# Fitting an antibody to a helical patch on a bacterial helicase

A surface that mixes oily and polar side chains poses an awkward chemical problem: a binder has to cover the first kind without stranding the second away from water. This largely helical site, on an SNF2-related helicase from the Pseudomonas syringae group, sets leucine, valine and methionine beside histidine, asparagine and arginine.

Target sequence: MPADDMGLDKTRQAVIAAGIRAQGKPVLVIVLNSLIINWQREILMVFPQAQIAMQTVDANAGWIIVNYERLGDFVMHANRFAVMVIDKAH

Starting antibody Fv: VH: EVQLQQSGGELAKPGASVKMSCKSSGYGFADNPMHWAKQAAGAGLEWIGYIYPKIDYTAYNAAFKGKATLAADKSSSTAYMAAAALTSEDSAVYYCARFENEKVEYWGQGTTLTVSS VL: DVLMTQAPLTLPVSLGDQASISCRSSQALKSFDGYDYLEWYLQKPGQSPALLIYKASNRLSGVPDRFSGSGSGTDFTLKISRVEAEDLGVYYCFQLRSDPPTFGGGTKLEIK

In silico complex, binder last:
């Protein structure tokens, strides 16, 4: 099989790992604001049926994507997420 | 079960800096934010900030940005608060308090800072 | 920032009286889980603050049942059904729903 070239990046690998670890429980993704759309896209590529909330909370969402600026509104709930994914890329 | 042991009282001159510590017993230091509060003599509690060691995330009261700096050492389960450019208005008792299970439950004994003129 | 307003500032009582302390927030404290993230503390003279009530109405284990918290949204109340000498001190409400967390100004419970 040809190996994927540089198209499969660290974001997609993190999405796959988080999805496996979460076992259907919610995942919190903490990223720079400029990366929110990229993370949404990568999640949907792996999990096309994923329900994603961005910069907010939705009880039906299995993936919640926030930027660091808004993280404080979710920190009190940290114990409710099966997995927290932190992307510190600059 | 969790106990917070704060460092001893500090006497400082105006313009100096101070660094105080808060050592947490038990498990889960990195997974639980540590809050800090100030109480000047005869005054109410004033929230300074918190640090969440797991993700190295800090949040500050705007009044303390540039005054206070929060840090954590996960290997020693110790949180730190530093304050710079001290004035007499910084004289207060400083508390650490540990968030756990969706509440701020455990409080240290306080560190008294006295800034002499 | 969320402004927390307590009333009264000073509450003189006789032992055995009922006491009621009000806390109002400038923003709703309810999170997506339906709970209001409002805490009540007692600070006795010379001591650190001690948690009494969390999530507006949940009494911390070991806190006497004469303490009760109620309210939702922006209006919260702490009640003490029969004040004892050990209840004297300053009561603070505290919100941790939104950054930055904020304290109320305090209510001093004292003997008439």
């Amino acid at each position: 099989m040809p190996a994927d070239d540089m198209g499969l990046d660290k974001t997609r690998q993190a999405v796959i790992a988080a999805g496996i670890r979460a076992q259907g429980k919610p995942v919190l993704v903490i990223v720079l604001n400029s990366l929110i759309i990229n993370w949404q896209r990568e999640i949907l590529m792996v999990f096309p049926q994923a329900q994603i909330a961005m910069q907010t909370v939705d009880a039906n969402a299995g993936w919640i994507i926030v930027n660091y600026e808004r993280l404080g509104d979710f920190v009190m709930h940290a114990n409710r997420f099966a997995v927290m994914v932190i992307d510190k890329a600059h | 079960e969790v106990q917070l042991q704060q460092s001893g009282g500090e006497l400082a001159k105006p313009g100096a800096s101070v660094k105080m510590s808060c050592k947490s017993s038990g498990y889960g230091f990195a997974d639980n934010p540590m809050h800090w509060a100030k109480q000047a003599a005869g005054a109410g509690l004033e929230w300074i900030g918190y640090i969440y060691p797991k993700i190295d995330y800090t949040a500050y009261n705007a009044a303390f940005k540039g005054k206070a700096t929060l840090a954590a050492d996960k290997s020693s389960s110790t949180a730190y608060m530093a304050a710079a450019a001290l004035t007499s208005e910084d004289s207060a008792v400083y508390y650490c308090a540990r968030f756990e299970n969706e509440k701020v439950e455990y409080w240290g004994q306080g560190t008294t800072l006295t800034v002499s003129s | 920032d969320v402004l927390m307003t307590q009333a009264p500032l000073t509450l003189p009582v006789s032992l055995g009286d009922q006491a009621s302390i009000s806390c109002r927030s400038s923003q709703a404290l309810k999170s997506f889980d339906g709970y209001d993230y409002l805490e009540w503390y007692l600070q006795k003279p010379g001591q650190s603050p001690a948690l009494l009530i969390y999530k507006a109405s949940n009494r911390l284990s070991g806190v006497p049942d004469r303490f009760s918290g109620s309210g939702s949204g922006t209006d919260f109340t702490l009640k003490i059904s029969r004040v004892e000498a050990e209840d004297l001190g300053v009561y603070y409400c505290f919100q941790l729903r939104s950054d930055p967390p904020t304290f109320g100004g305090g209510t001093k419970l004292e003997i008439k």

H: and L: mark the antibody's heavy and light chains, and unprefixed residues belong to the target. Numbering runs sequentially along each chain. Structures and outcomes alike come from computation, with no assay behind them. Each trial modifies the best design so far, called the reference, and is judged against it.

Trial 1. We look at H:F99L. Predicted call: enhances binding. This CDR-H3 position rests against M76 with either side chain, while the backbone of H:N101 gains a hydrogen bond to N79 and H:E102 now meets H77. The smaller leucine may let the loop settle better. It joins the reference.

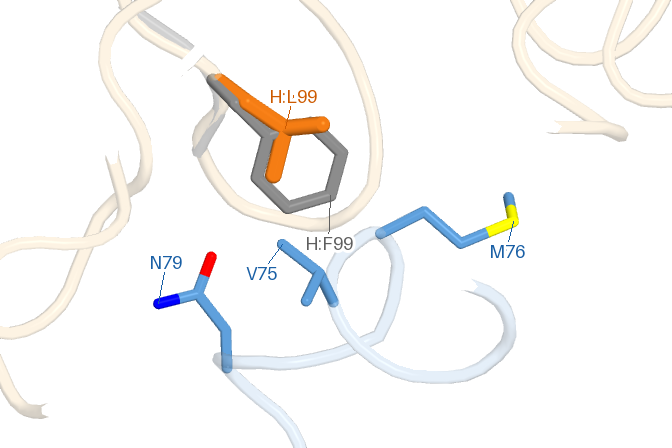
H:F99L near V75, M76 and N79, with the old binder laid onto the new pose, the old side chain gray, the new one orange and target residues blue. In every panel, a dashed line is a polar contact in that particular model; the text counts only contacts that most of the models share.

Trial 2. For mutant H:Y50F/H:Y52N, predicted binding is greatly diminished. Both CDR-H2 tyrosines touch V75, and H:Y52 also covers A78 and M84. The variant cannot be placed reliably. Lost hydrophobic cover is a plausible cause, though neither replacement can be blamed individually.

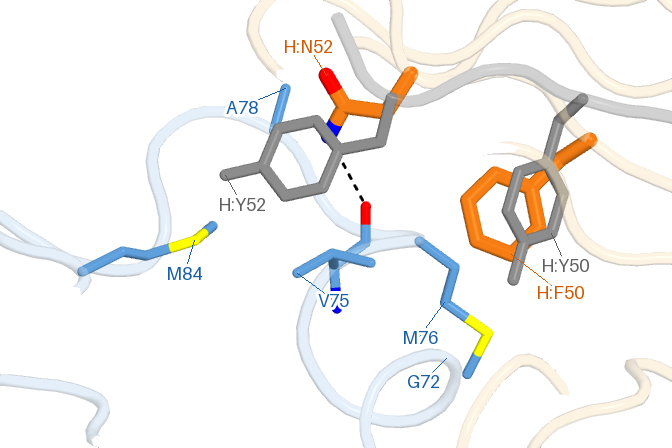
H:Y50F/H:Y52N beside V75, A78 and M84.

Trial 3. Model output for L:D33Y/L:P101Q: improved binding. In CDR-L1, the aspartate's salt bridge to R80 gives way to a tyrosine lying against V57, H77 and R80. Position L:101 has no steady target contact before or after, so the tyrosine is the likelier contributor, although this pair cannot prove it. Both carry forward.

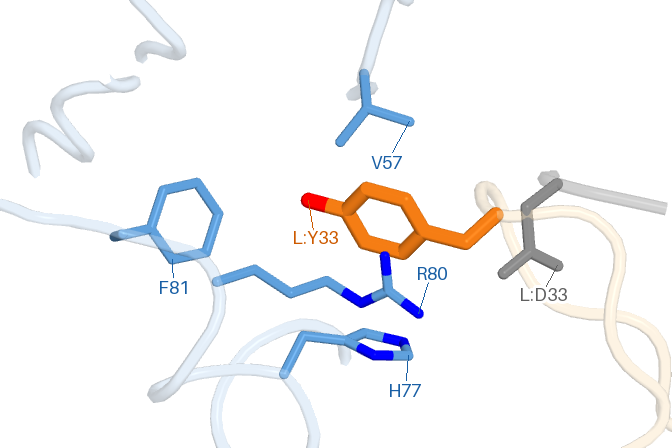
L:D33Y beside V57, H77 and R80.

Trial 4. Next comes L:L96P, predicted to reduce binding sharply. The leucine sits against M76, and with proline no dependable pose emerges. Proline may both remove that contact and distort the backbone of CDR-L3.

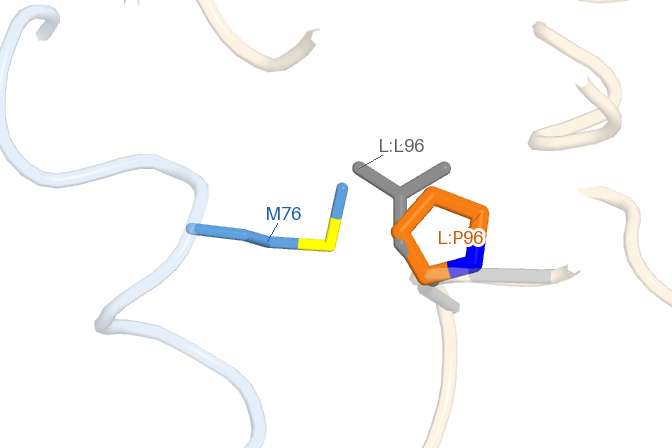
L:L96P near M76, overlaid on the reference pose.

Trial 5. In mutant L:D99E, computed binding is about the same. The CDR-L3 aspartate only grazes G72, whereas the longer glutamate settles against it. The closer contact brings no clear benefit, and the reference keeps aspartate.

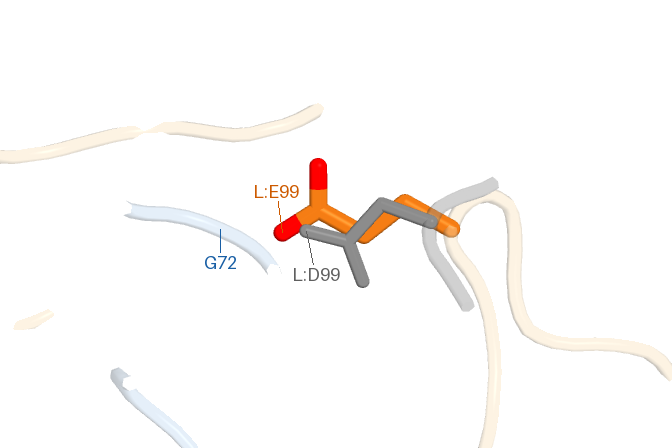
L:D99E beside G72.

Trial 6. Model output for H:Y52K: severely impaired binding. The ring covers V75, A78 and M84, while the lysine variant finds no convincing fit. A flexible, charged side chain is probably a poor match for these nonpolar neighbors.

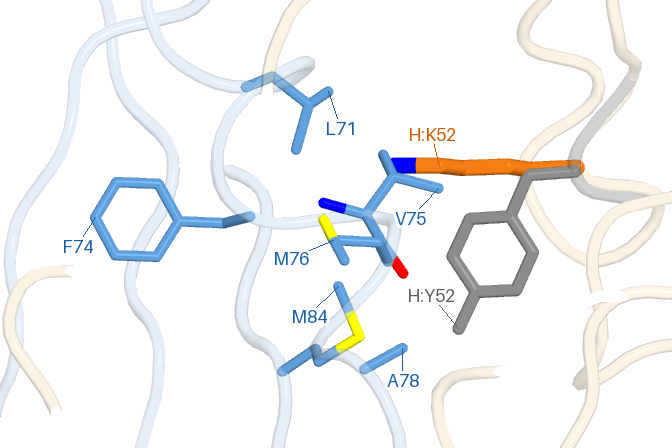
H:Y52K near V75, A78 and M84, overlaid on the reference pose.

Trial 7. We turn to H:I55Y/H:L99K. Predicted call: greatly reduces binding. In the reference, H:I55 meets L71 and I86, and H:L99 meets M76. The variant's placement is uncertain. Crowding by tyrosine, a charge beside the methionine, or both could be responsible.

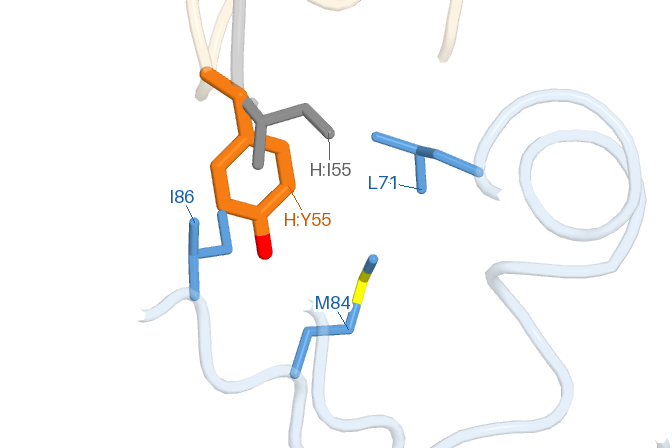
H:I55Y near L71, M84 and I86, overlaid on the reference pose.

Trial 8. With mutant L:Y33K, expected binding falls steeply. The ring spanning V57, H77 and R80 is gone, and no trustworthy pose remains. Lysine offers no flat face and would bring positive charge near R80, both likely costs.

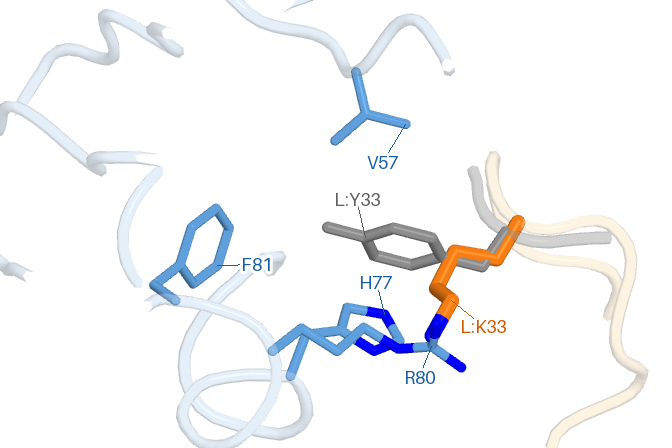
L:Y33K near V57, H77 and R80, overlaid on the reference pose.

Trial 9. Model output for L:F32Y: essentially unaltered binding. Either CDR-L1 ring touches V57 and F74. Tyrosine trades T56 for D73 and adds a hydrogen bond to R70, which may merely offset the hydroxyl's lost bonds to water. Phenylalanine stays.

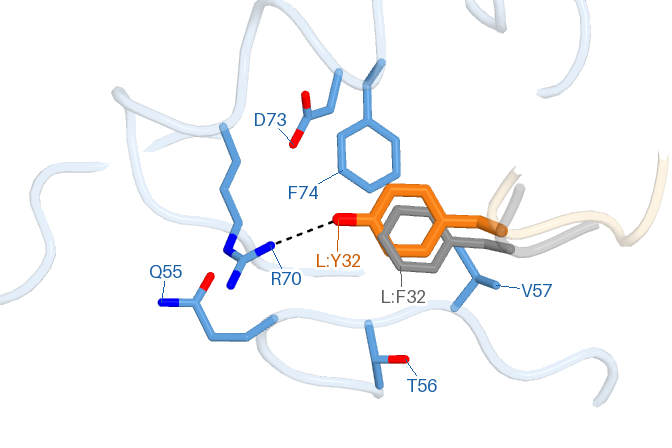
L:F32Y among T56, V57, R70, D73 and F74.

Trial 10. Here we consider H:Y52T/H:Y57V, predicted to weaken binding drastically. Between them, these CDR-H2 rings cover L71, G72, V75, A78 and M84. The variant has no reliable pose, perhaps because two short, branched side chains cannot span that surface.

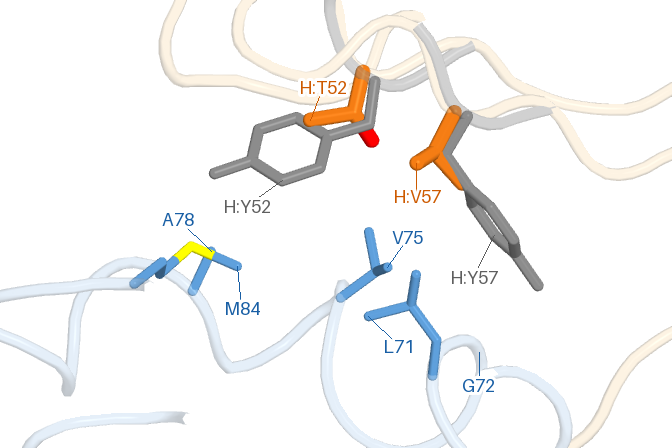
H:Y52T/H:Y57V near L71, V75, A78 and M84, overlaid on the reference pose.

Trial 11. For mutant L:Y37A, predicted binding is enhanced. This CDR-L1 position keeps M76 but lets go of H77. Across the interface, H:N32 gains a hydrogen bond to N79, H:K54 reaches V83, H:I55 moves from L71 and I86 to V85, and H:Y52 leaves M84. Removing bulk seems to let the antibody reseat itself. This becomes the reference.

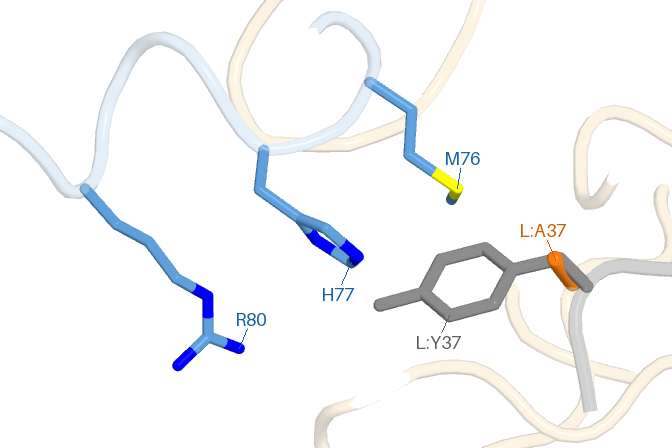
L:Y37A with M76, H77 and R80.

Trial 12. Model output for L:Y33D: impaired binding. Restoring aspartate recovers the R80 salt bridge and keeps contact with H77, but loses V57. Neighboring L:F32 and L:Y35 also lose some of their packing. This lone replacement suggests that the ring's broad coverage is worth more here than the charge pair.

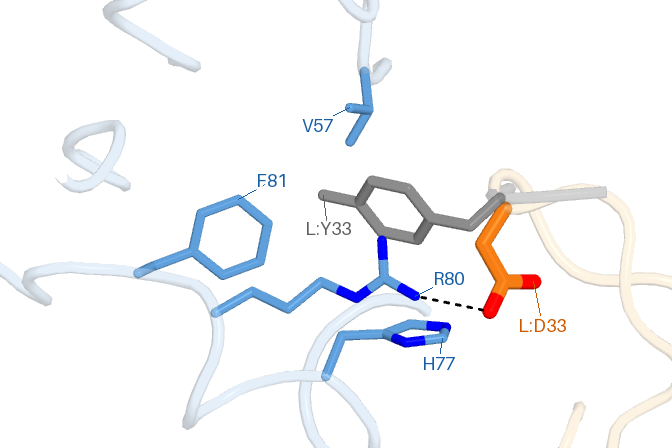
L:Y33D with V57, H77 and R80.

Trial 13. We look at L:Y33R/L:Y35F. Predicted call: reduces binding. Arginine still touches H77 and R80, but misses V57 and sets like charges close together. Phenylalanine stays against M76 and H77 without the hydroxyl's hydrogen bond to H77. Either change could account for the decline.

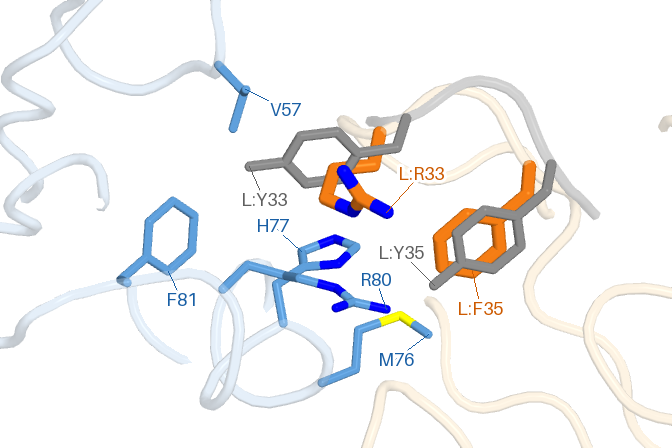
L:Y33R/L:Y35F with V57, M76, H77 and R80.

Trial 14. In mutant H:Y52S/H:I55V, computed binding is strongly diminished. Serine only brushes V75 where tyrosine rested on A78, and position H:55 shifts from V85 to M84 and I86. The hydrogen bonds from H:N32 and H:N101 to N79 also vanish, suggesting that the smaller pair disturbs how the heavy chain sits.

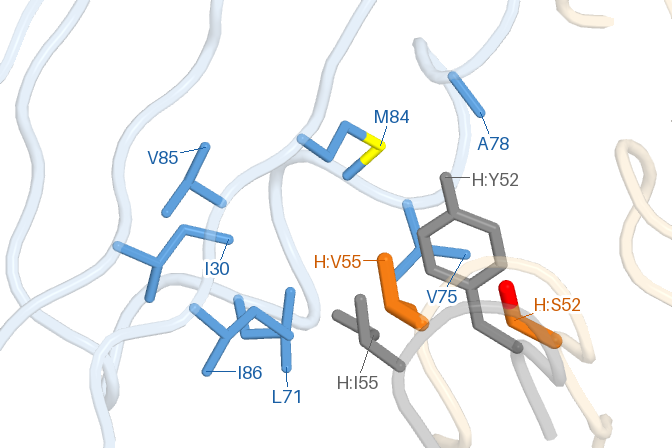
H:Y52S/H:I55V with V75, A78, M84, V85 and I86.

Trial 15. Model output for H:Y57D/L:Y33H: heavily impaired binding. One tyrosine covers L71 and V75, the other V57, H77 and R80, and without them no credible pose appears. Aspartate beside oily residues looks costly, but its effect cannot be separated from histidine's.

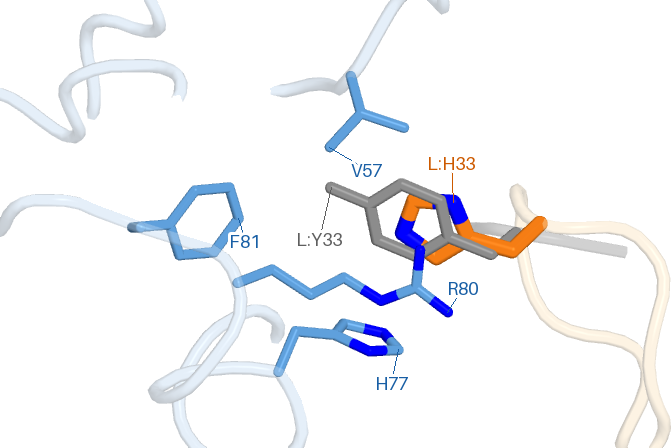
L:Y33H near V57, H77 and R80, overlaid on the reference pose.

Trial 16. Next is H:Y57V, predicted to reduce binding. Valine keeps L71 but loses V75, and H:K54 slips off V83. Being hydrophobic is apparently insufficient here without the ring's reach.

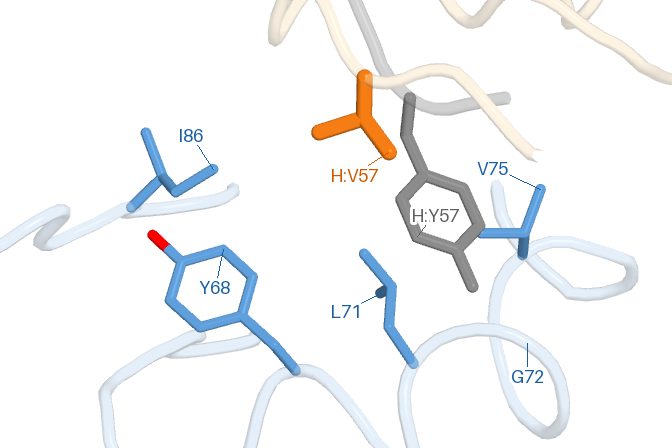
H:Y57V beside L71, G72 and V75.

Trial 17. With mutant H:I55D, expected binding is much weaker. Isoleucine leans on V85 in a target strand, whereas the aspartate variant cannot be positioned with confidence. Burying a carboxylate against nonpolar side chains is the probable penalty.

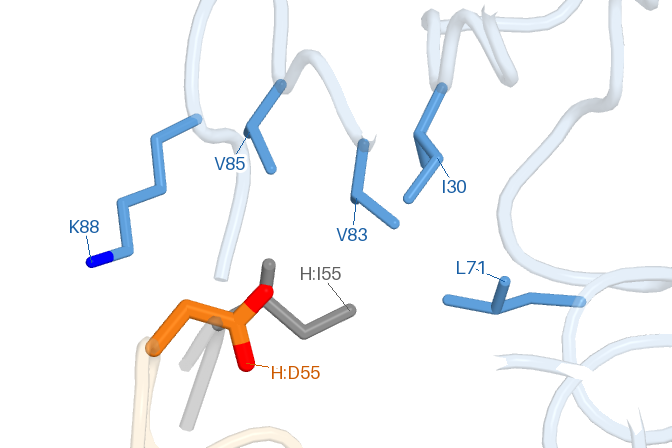
H:I55D near I30, V83 and V85, overlaid on the reference pose.

Trial 18. Model output for L:R97N: impaired binding. The CDR-L3 arginine skims D73 and M76, and asparagine skims only M76. Such faint contacts explain little. The effect may be indirect, since L:F32 loses T56 and L:Y35 loses M76.

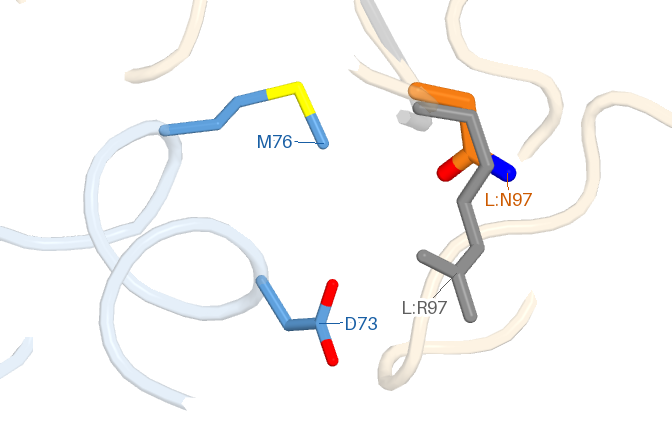
L:R97N with D73 and M76.

The best design is the one from trial 11, carrying H:F99L/L:D33Y/L:Y37A/L:P101Q. It is predicted to bind far better than the starting antibody.

Final sequence: VH: EVQLQQSGGELAKPGASVKMSCKSSGYGFADNPMHWAKQAAGAGLEWIGYIYPKIDYTAYNAAFKGKATLAADKSSSTAYMAAAALTSEDSAVYYCARLENEKVEYWGQGTTLTVSS VL: DVLMTQAPLTLPVSLGDQASISCRSSQALKSFYGYDALEWYLQKPGQSPALLIYKASNRLSGVPDRFSGSGSGTDFTLKISRVEAEDLGVYYCFQLRSDPQTFGGGTKLEIK

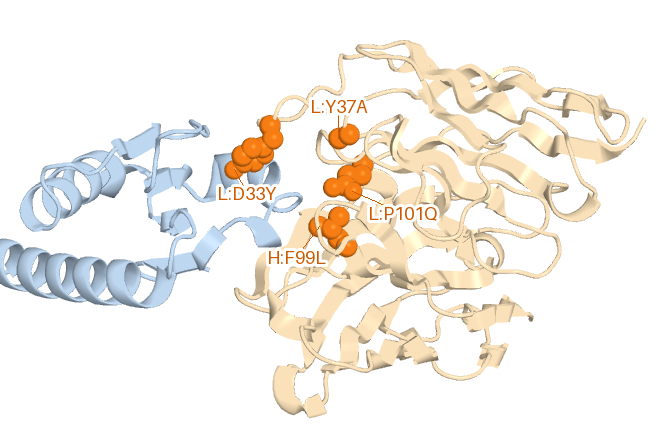
The final complex, with the target pale blue, the antibody pale orange and side chains that differ from the start as orange spheres.

What does this target want from a binder? The predictions favor broad nonpolar coverage of the helical patch: tyrosines at H:50, H:52 and H:57 over L71, V75 and A78, leucines at H:99 and L:96 around M76, and isoleucine at H:55 against the neighboring strand. Near V57, H77 and R80 they favor an aromatic CDR-L1, with phenylalanine or tyrosine at L:32 and tyrosine at L:33, even at the price of a salt bridge. At L:37, however, small alanine is preferred to tyrosine.

The favored design also gives the polar residues partners: H:N32 and H:N101 hydrogen bond to N79, L:Y35 does so to H77, and H:E102 pairs with R80. The predictions argue against shrinking the rings at H:52 and H:57, placing charge at H:52, H:55 or L:33, putting proline at L:96, or assuming that a lightly touching residue such as L:R97 is free to change.